The awkward thing about this site is that it is greasy and charged at once. It is built from loops, and it offers a binder four prolines, a leucine, two phenylalanines and a tyrosine, with two lysines and an aspartate close by. Proline has no backbone NH to donate, so much of the surface has to be covered by shape and hydrophobic contact, while the charged stretch calls for polar partners. The target is a YjgF-like protein from Agaricomycetes, and the binder is a 65-residue helical minibinder. All structures and outcomes here were computed: a structure prediction model's score for the interface stood in for binding, and nothing was measured in the lab.

Target sequence: MQPVYTPDAVPPLPVFSQAATSDGHVYVSGNIGCTKDFKLVEGGIQAETRAALENLQIVLAAAGSGLEHIVKANIYMLNMEKEFQLMNEVYAKFFASDKMPARTCVGVAYLPFGAAVEIECIAEIPK

Starting binder: RFIEAMKLAIEELKKSEDERLKLIGLSAEFILERYGEENTADWILHLLKTNPEVYKIFKKIYDSV

Here is the predicted structure of the unmutated complex.
């Protein structure tokens, strides 16, 4: 297992890596829709979803992967009941319709800084 | 010297009552320890351009060293 670090992404804390690589796959830590100084982007669930996916892409690229290589995504939402479809509208635009990754989406009681959404993923690293 | 100011700024950020500034300080300390001065400086330089609160703290320290 090798930790991934890039100065281009939201920085890690001592208790986690931005991602870890093992056996041709990259396991990316959950990302909220924030800037590199931990400030949530303005604009609500759709803006936060866009920023979270953009944050994932930066980490994936550092590992030699990309959103197009995601096998599984997990999505955690603060207000899933009301915001699920709004999140999906943005989320779907980041993937080819014939290559959608496997997905779990659940509601949670709280996310860092009161974020509306957090997304983690597992992706293949192409040879 | 930039590196000396950076290390002092990290300690000041860790003491902040602002949760984001404190996380910046903790992250910067970790990156310095694990990934070295160059990687830490790269991120701090980005923050100086993009975060006015970080800039203010850093400039005060930099001017005093």
């Amino acid at each position: 297992m090798q930790p991934v670090y890039t100065p281009d992404a939201v920085p890690p804390l001592p208790v986690f890596s931005q991602a870890a690589t093992s056996d041709g796959h990259v396991y990316v830590s959950g990302n909220i829709g924030c800037t590199k100084d931990f400030k949530l982007v303005e604009g609500g669930i759709q803006a936060e979803t866009r920023a979270a996916l953009e944050n994932l892409q930066i980490v994936l690229a550092a590992a030699g992967s990309g959103l197009e290589h995601i096998v599984k995504a997990n999505i955690y939402m603060l207000n899933m009941e009301k915001e699920f479809q709004l999140m999906n509208e943005v989320y779907a635009k980041f993937f080819a319709s014939d290559k959608m990754p496997a997905r779990t989406c659940v509601g949670v009681a709280y996310l860092p800084f009161g974020a509306a959404v957090e997304i983690e993923c597992i992706a293949e690293i192409p040879k | 010297r930039f590196i000396e100011a950076m290390k002092l700024a990290i300690e000041e950020l860790k003491k902040s009552e602002d949760e984001r500034l404190k996380l910046i300080g903790l992250s910067a300390e970790f990156i310095l320890e694990r990934y070295g001065e160059e990687n830490t400086a790269d991120w701090i330089l980005h923050l100086l351009k993009t975060n006015p609160e970080v800039y203010k703290i850093f400039k005060k320290i930099y001017d005093s060293v």

In the starting model, helix 2 of the binder did most of the work. Its Leu23, Ser27, Phe30 and Ile31 ran along the target's Pro11, Pro12, Leu13 and Pro14, with Leu23 also reaching Phe38 and Phe113. Arg20 and Ile24 covered Phe38 and its charged neighbors. Helix 3 added Trp43 on the target's Pro11, His46 on Lys36 and Leu47 on Asp37, and Asn51 in the loop beyond hydrogen-bonded to Asp37. Each trial below was made on the baseline, meaning the best design up to that point.

Trial 1 was R20A/H46Y. The predicted outcome of R20A/H46Y for engagement of the target was no change, so the baseline stayed. Arg20 had lain against the target's Phe38 and Lys39, and the short Ala20 made only marginal contact there. Tyr46 still covered Lys36, as His46 had. Perhaps the tyrosine made up for the lost arginine, or perhaps the arginine counted for little in this version; the pair can't say which.

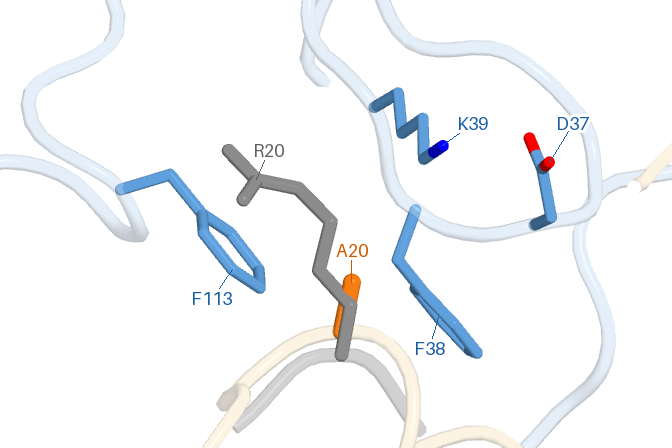
R20A on the binder, with the old side chain in gray, the new one in orange and the target's Asp37, Phe38, Lys39 and Phe113 in blue. In every panel, a dashed line is a polar contact in that particular model; a bond that most other predictions lack is treated as absent in the text.

Trial 2 was I24M/L26E. With I24M/L26E in place, the binder was predicted to match the baseline, which was kept. Met24 held the same two target residues as Ile24, Asp37 and Phe38. Position 26 sat at the edge, with only slight contact to Leu13 either way, which probably explains why a charged glutamate was tolerated.

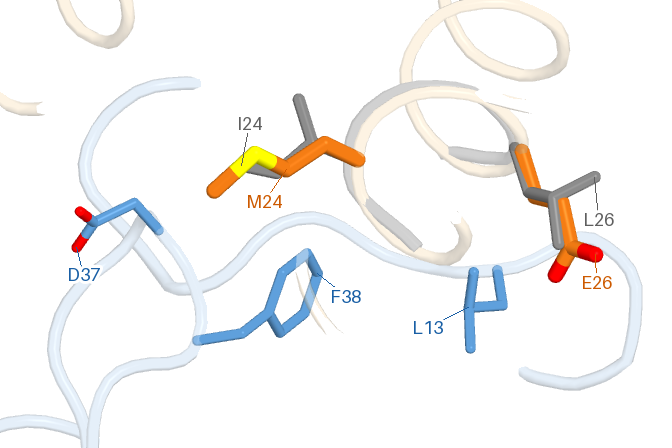
I24M and L26E on the binder, near the target's Leu13, Asp37 and Phe38.

Trial 3 was E19Q/I31W. E19Q/I31W on the binder: predicted binding down vs. the baseline, which stayed. Glu19 had rested on the target's Phe113, and Ile31 on Tyr5 and Pro12. The model couldn't place either new side chain with confidence, so there are no new contacts to reason from. Tryptophan is much bulkier than isoleucine and may not have fit, but the glutamine could equally share the blame.

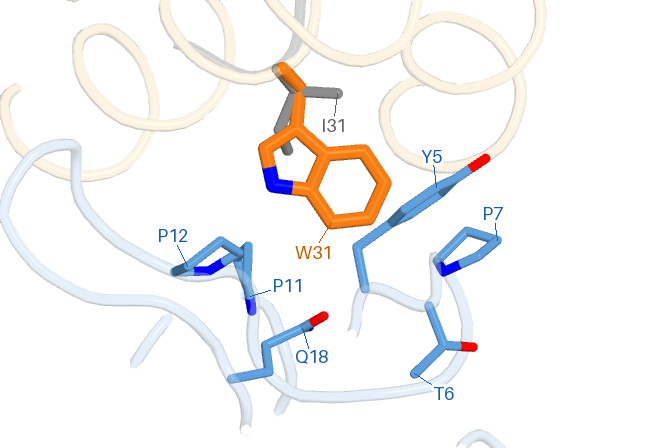
I31W on the binder, with the target's Tyr5, Thr6, Pro7, Pro11, Pro12 and Gln18.

Trial 4 was R20W/W43M. Entry for the R20W/W43M variant: impaired binder, by prediction, and the baseline was unchanged. It swapped the arginine over Phe38 and Lys39 for a large aromatic, and the tryptophan on Pro11 for a flexible methionine. Neither new side chain had a trustworthy position. Losing the positive charge beside the target's Asp37 may have hurt, though the two mutations can't be separated.

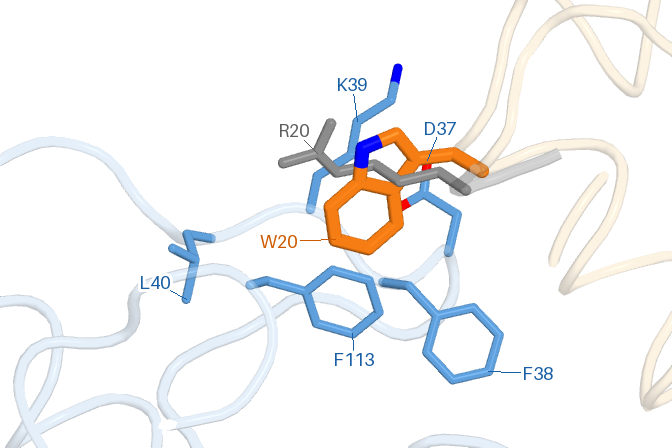
R20W on the binder, with the target's Asp37, Phe38, Lys39, Leu40 and Phe113.

Trial 5 was S27V/W43Y. The predicted outcome of S27V/W43Y for engagement of the target was an improvement, and this became the new baseline. Ser27 had touched Pro11 and hydrogen-bonded to the backbone of Pro12. Val27 gave up that bond but lay against Pro11, Leu13 and Phe38. Tyr43 kept Trp43's contact with Pro11 and added Lys36, including a hydrogen bond to its backbone. A likely reason is the better match of greasy to greasy at 27 and the new polar contact at 43, in unknown shares.

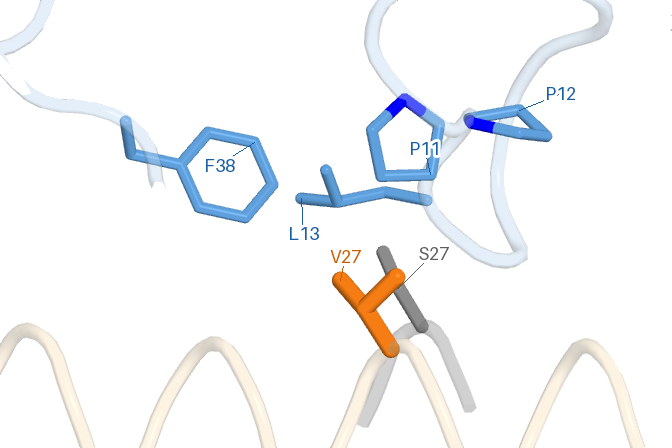
S27V on the binder, with the target's Pro11, Pro12, Leu13 and Phe38.

Trial 6 was F30T/N39I. With F30T/N39I in place, the binder was predicted to underperform the baseline by a wide margin, so the mutations were dropped. Phe30 had covered Pro12, Leu13 and Pro14, and Asn39 had touched Tyr5. Neither replacement was placed confidently. Threonine is far smaller than phenylalanine and would be expected to cover less of that proline-rich stretch, but N39I may have contributed.

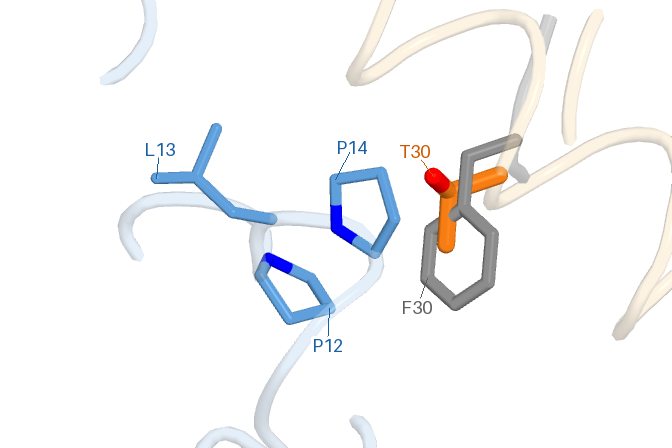
F30T on the binder, with the target's Pro12, Leu13 and Pro14.

Trial 7 was Y35V/Y43W. Y35V/Y43W on the binder: predicted binding far down vs. the baseline, which stayed. Tyr35 had stacked up against the target's Tyr5, and Tyr43 had held Pro11 and Lys36. Both new side chains were left without a reliable pose. Tryptophan lacks tyrosine's hydroxyl and valine lacks its ring, so either swap could plausibly have cost something.

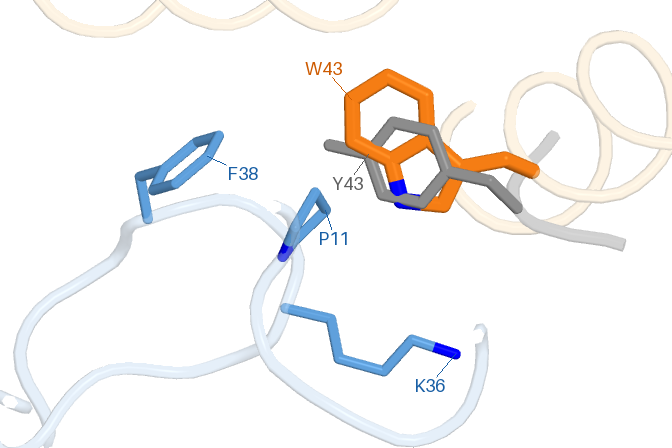
Y43W on the binder, with the target's Pro11, Lys36 and Phe38.

Trial 8 was L23N, alone. Entry for the L23N variant: impaired binder, by prediction, and the baseline held. Asn23 touched the same two target residues as Leu23, Phe38 and Phe113. The contact list therefore looks unchanged, and the likely difference is its quality: a polar amide is a poor partner for two phenylalanine rings.

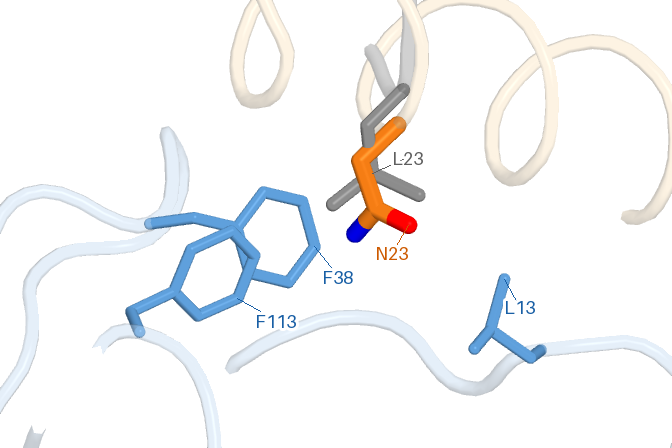
L23N on the binder, with the target's Leu13, Phe38 and Phe113.

Trial 9 was R20K/L23R. The predicted outcome of R20K/L23R for engagement of the target was a heavy loss, and the baseline was kept. In this baseline Arg20 reached Asp37, Phe38 and Lys39 and hydrogen-bonded to the backbone of Phe38, while Leu23 sat on the two phenylalanines. Neither new side chain was confidently placed. A charge at 23, facing those rings, is a reasonable suspect, but R20K came with it.

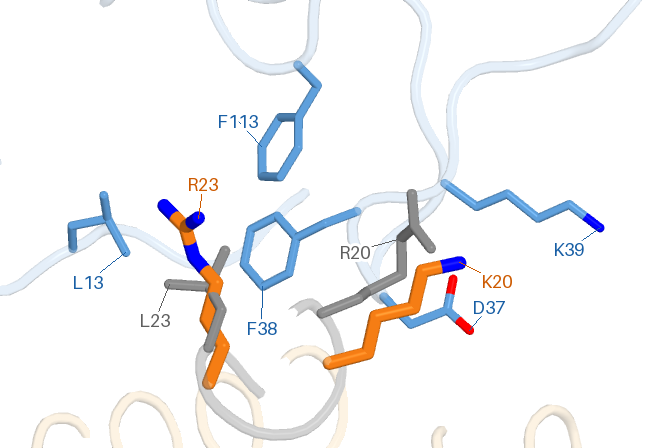
L23R and R20K on the binder, with the target's Leu13, Asp37, Phe38, Lys39 and Phe113.

Trial 10 was R20H/Y43M. With R20H/Y43M in place, the binder was predicted to underperform the baseline, which was not replaced. His20 kept the hydrogen bond to the backbone of Phe38 but no longer reached Asp37. Met43 kept Pro11 and lost Lys36 along with its hydrogen bond. Ile31 picked up Pro12, which evidently didn't compensate. The lost polar contacts probably mattered, at one position or both.

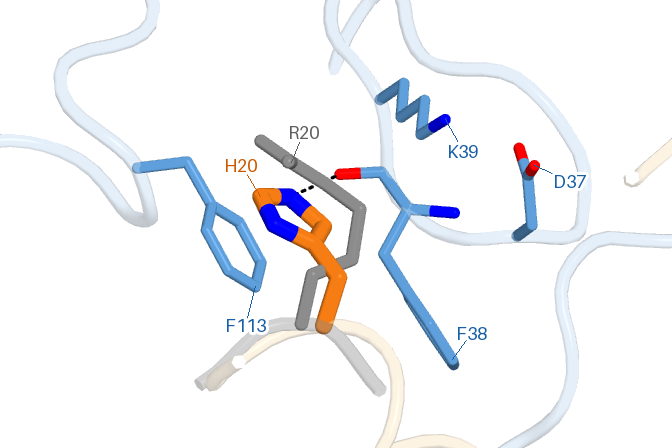
R20H on the binder, with the target's Asp37, Phe38, Lys39 and Phe113.

Trial 11 was F30H, alone. F30H on the binder: predicted binding up vs. the baseline, so His30 was carried forward. It covered the same Pro12, Leu13 and Pro14 as Phe30 had, and Val27 gained contact with Pro12. Histidine keeps a flat aromatic ring while being more polar, which may suit a surface that is only partly buried.

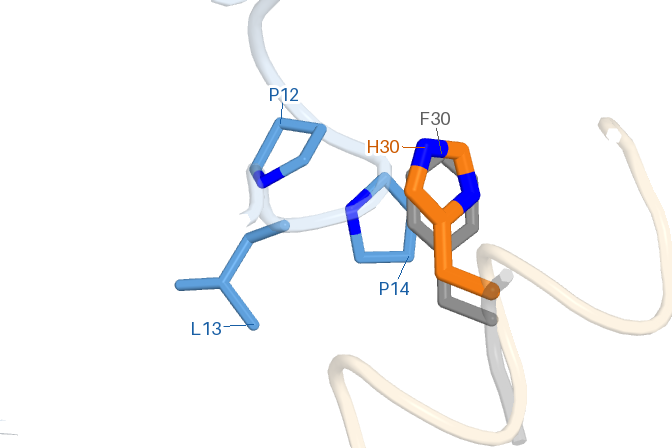
F30H on the binder, with the target's Pro12, Leu13 and Pro14.

Trial 12 was K15N/L23V. Entry for the K15N/L23V variant: improved binder, by prediction, and the new baseline. Position 15, on helix 1, had no steady contact with the target before or after. Val23 kept Phe38 and Phe113 but let go of Leu13. Arg20's hydrogen bond to the backbone of Phe38 and Ile31's contact with Tyr5 also went. The contacts don't explain this gain; a smaller side chain at 23 may simply have fit better.

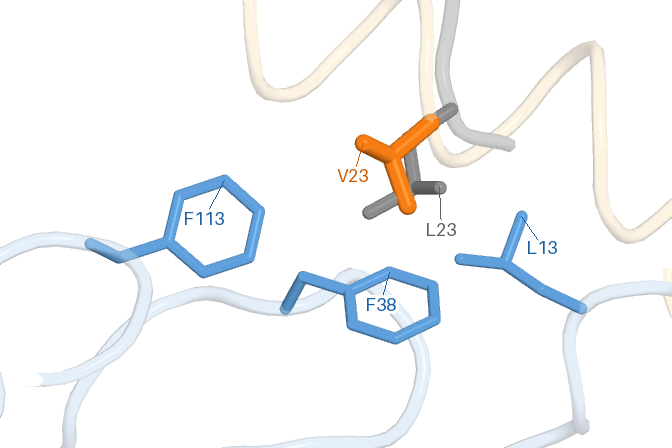
L23V on the binder, with the target's Leu13, Phe38 and Phe113.

Trial 13 was I24L/Y43M. The predicted outcome of I24L/Y43M for engagement of the target was a large loss, leaving the baseline in place. Leu24 touched Asp37 and Phe38 just as Ile24 had. Met43 kept only a faint contact with Pro11 and lost Lys36 and the hydrogen bond, and His46 came off Lys36 too. The visible damage was around 43, which points to the missing tyrosine without proving it.

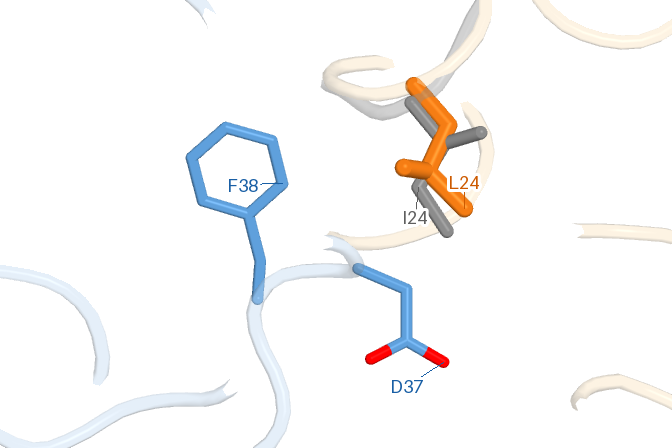
I24L on the binder, with the target's Asp37 and Phe38.

Trial 14 was R20K/Y43N. With R20K/Y43N in place, the binder was predicted to fall far short of the baseline, which stayed. Arg20 now formed a salt bridge with Asp37 and also lay along Phe38, Lys39 and Phe113. Neither Lys20 nor Asn43 had a dependable pose. Lysine keeps the charge, so charge alone may not be enough at 20, but asparagine also removed the ring at 43.

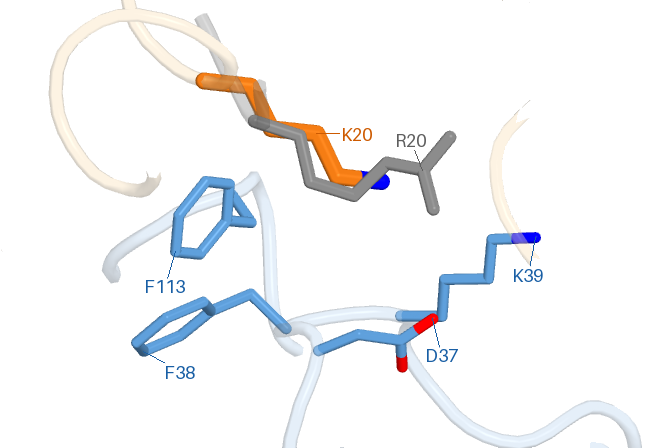
R20K on the binder, with the target's Asp37, Phe38, Lys39 and Phe113.

Trial 15 was R20L/V23M. R20L/V23M on the binder: predicted binding down vs. the baseline, which was retained. Leu20 still covered Phe38, Lys39 and Phe113 but lost Asp37 and the salt bridge. Met23 regained Leu13, and Ile31 and Asn39 both reached Tyr5. Those extra contacts didn't rescue it, and the lost charge pairing is the plainest candidate.

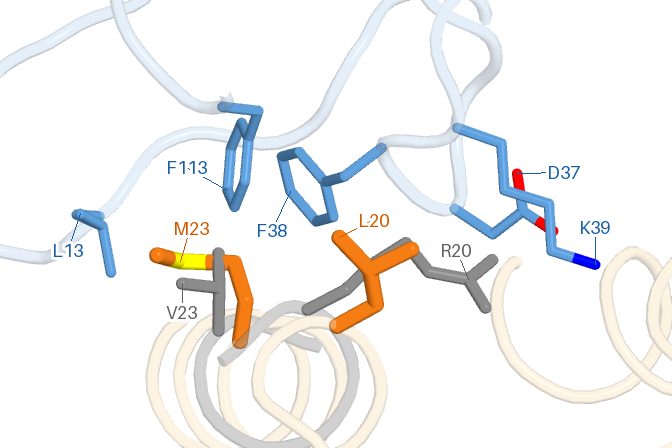
R20L and V23M on the binder, with the target's Leu13, Asp37, Phe38, Lys39 and Phe113.

Trial 16 was N51R, alone. Entry for the N51R variant: badly impaired binder, by prediction, and no change to the baseline. On paper it looked good, since Arg51 formed a salt bridge with Asp37 and a hydrogen bond to its backbone. But Arg20 lost Lys39, Ile24 lost Asp37 and His46 lost Lys36. The longer, charged side chain may have disturbed its neighbors more than it helped.

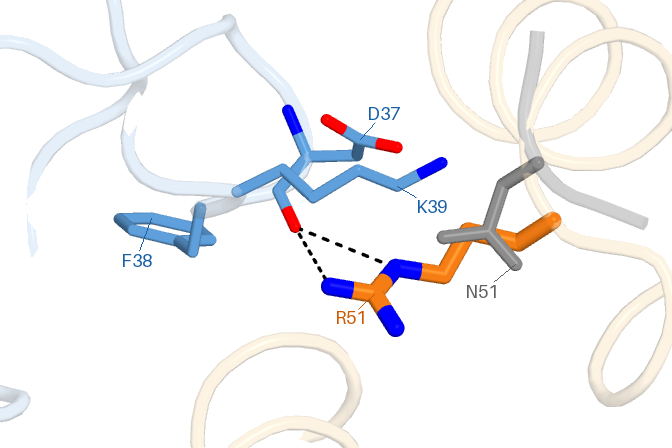
N51R on the binder, with the target's Asp37, Phe38 and Lys39.

Trial 17 was V27I, alone. The predicted outcome of V27I for engagement of the target was a large loss, so Val27 remained. Ile27 touched the same Pro11, Pro12, Leu13 and Phe38. Nearby, Ile24 lost Phe38 and Leu26 lost Leu13. One extra carbon may have been too much in a tight spot, though the contacts alone don't account for so big a drop.

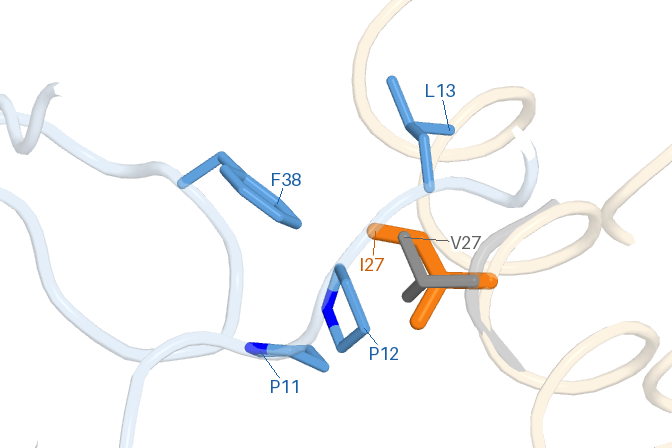
V27I on the binder, with the target's Pro11, Pro12, Leu13 and Phe38.

Trial 18 was Y43F/H46F. With Y43F/H46F in place, the binder was predicted to underperform the baseline badly, and it was not adopted. Phe43 kept Pro11 but lost Lys36 and the hydrogen bond to its backbone, while Phe46 still covered Lys36. Phenylalanine is tyrosine without the hydroxyl, so that lost bond is the likeliest cause, with H46F not ruled out.

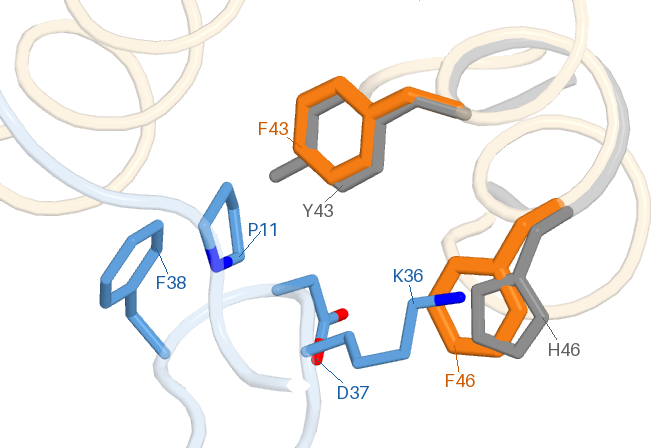
Y43F and H46F on the binder, with the target's Pro11, Lys36, Asp37 and Phe38.

The overall best was therefore the trial 12 design, which carried K15N, L23V, S27V, F30H and W43Y and was predicted to be far better than the start.

Final binder: RFIEAMKLAIEELKNSEDERLKVIGLVAEHILERYGEENTADYILHLLKTNPEVYKIFKKIYDSV

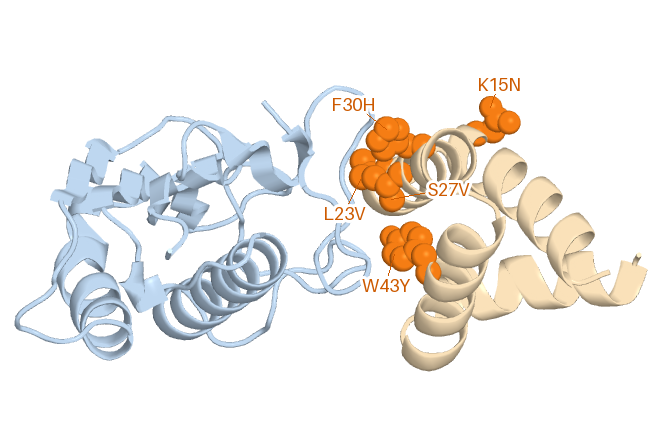
The whole final complex, with the target in pale blue, the binder in pale orange and the side chains that differ from the start as orange spheres.

So what does this target want? The predictions favor a compact, greasy center on helix 2. Valine did best at 23, against the target's Phe38 and Phe113, where asparagine lost on its own and arginine and methionine lost in pairs. Valine was also favored at 27, against Pro11, Pro12, Leu13 and Phe38, where isoleucine alone was much worse. At 30 they favor an aromatic ring over Pro12, Leu13 and Pro14, with histidine ahead of phenylalanine.

Around that center, they favor polar groups that also cover surface. Tyrosine at 43 pairs contact with Pro11 and a hydrogen bond to the backbone of Lys36; tryptophan, methionine, asparagine and phenylalanine there all went with losses, though always alongside a second mutation. Arginine at 20 suits Asp37 and Phe38. Every replacement tested there after trial 1 came with a loss, again in pairs, while alanine was neutral in the starting design alongside H46Y. Asparagine at 51 is a better bet than arginine, even with Asp37 right there.

The supporting contacts are less certain. Ile24 on Asp37 and Phe38, Tyr35 on Tyr5 and His46 on Lys36 were only changed in pairs, and Leu47 on Asp37 was never tested. What to avoid, on these predictions, is polar or charged side chains facing the two phenylalanines, extra bulk at 27, and judging a mutation by its contact count: N51R gained a salt bridge and still fell well behind.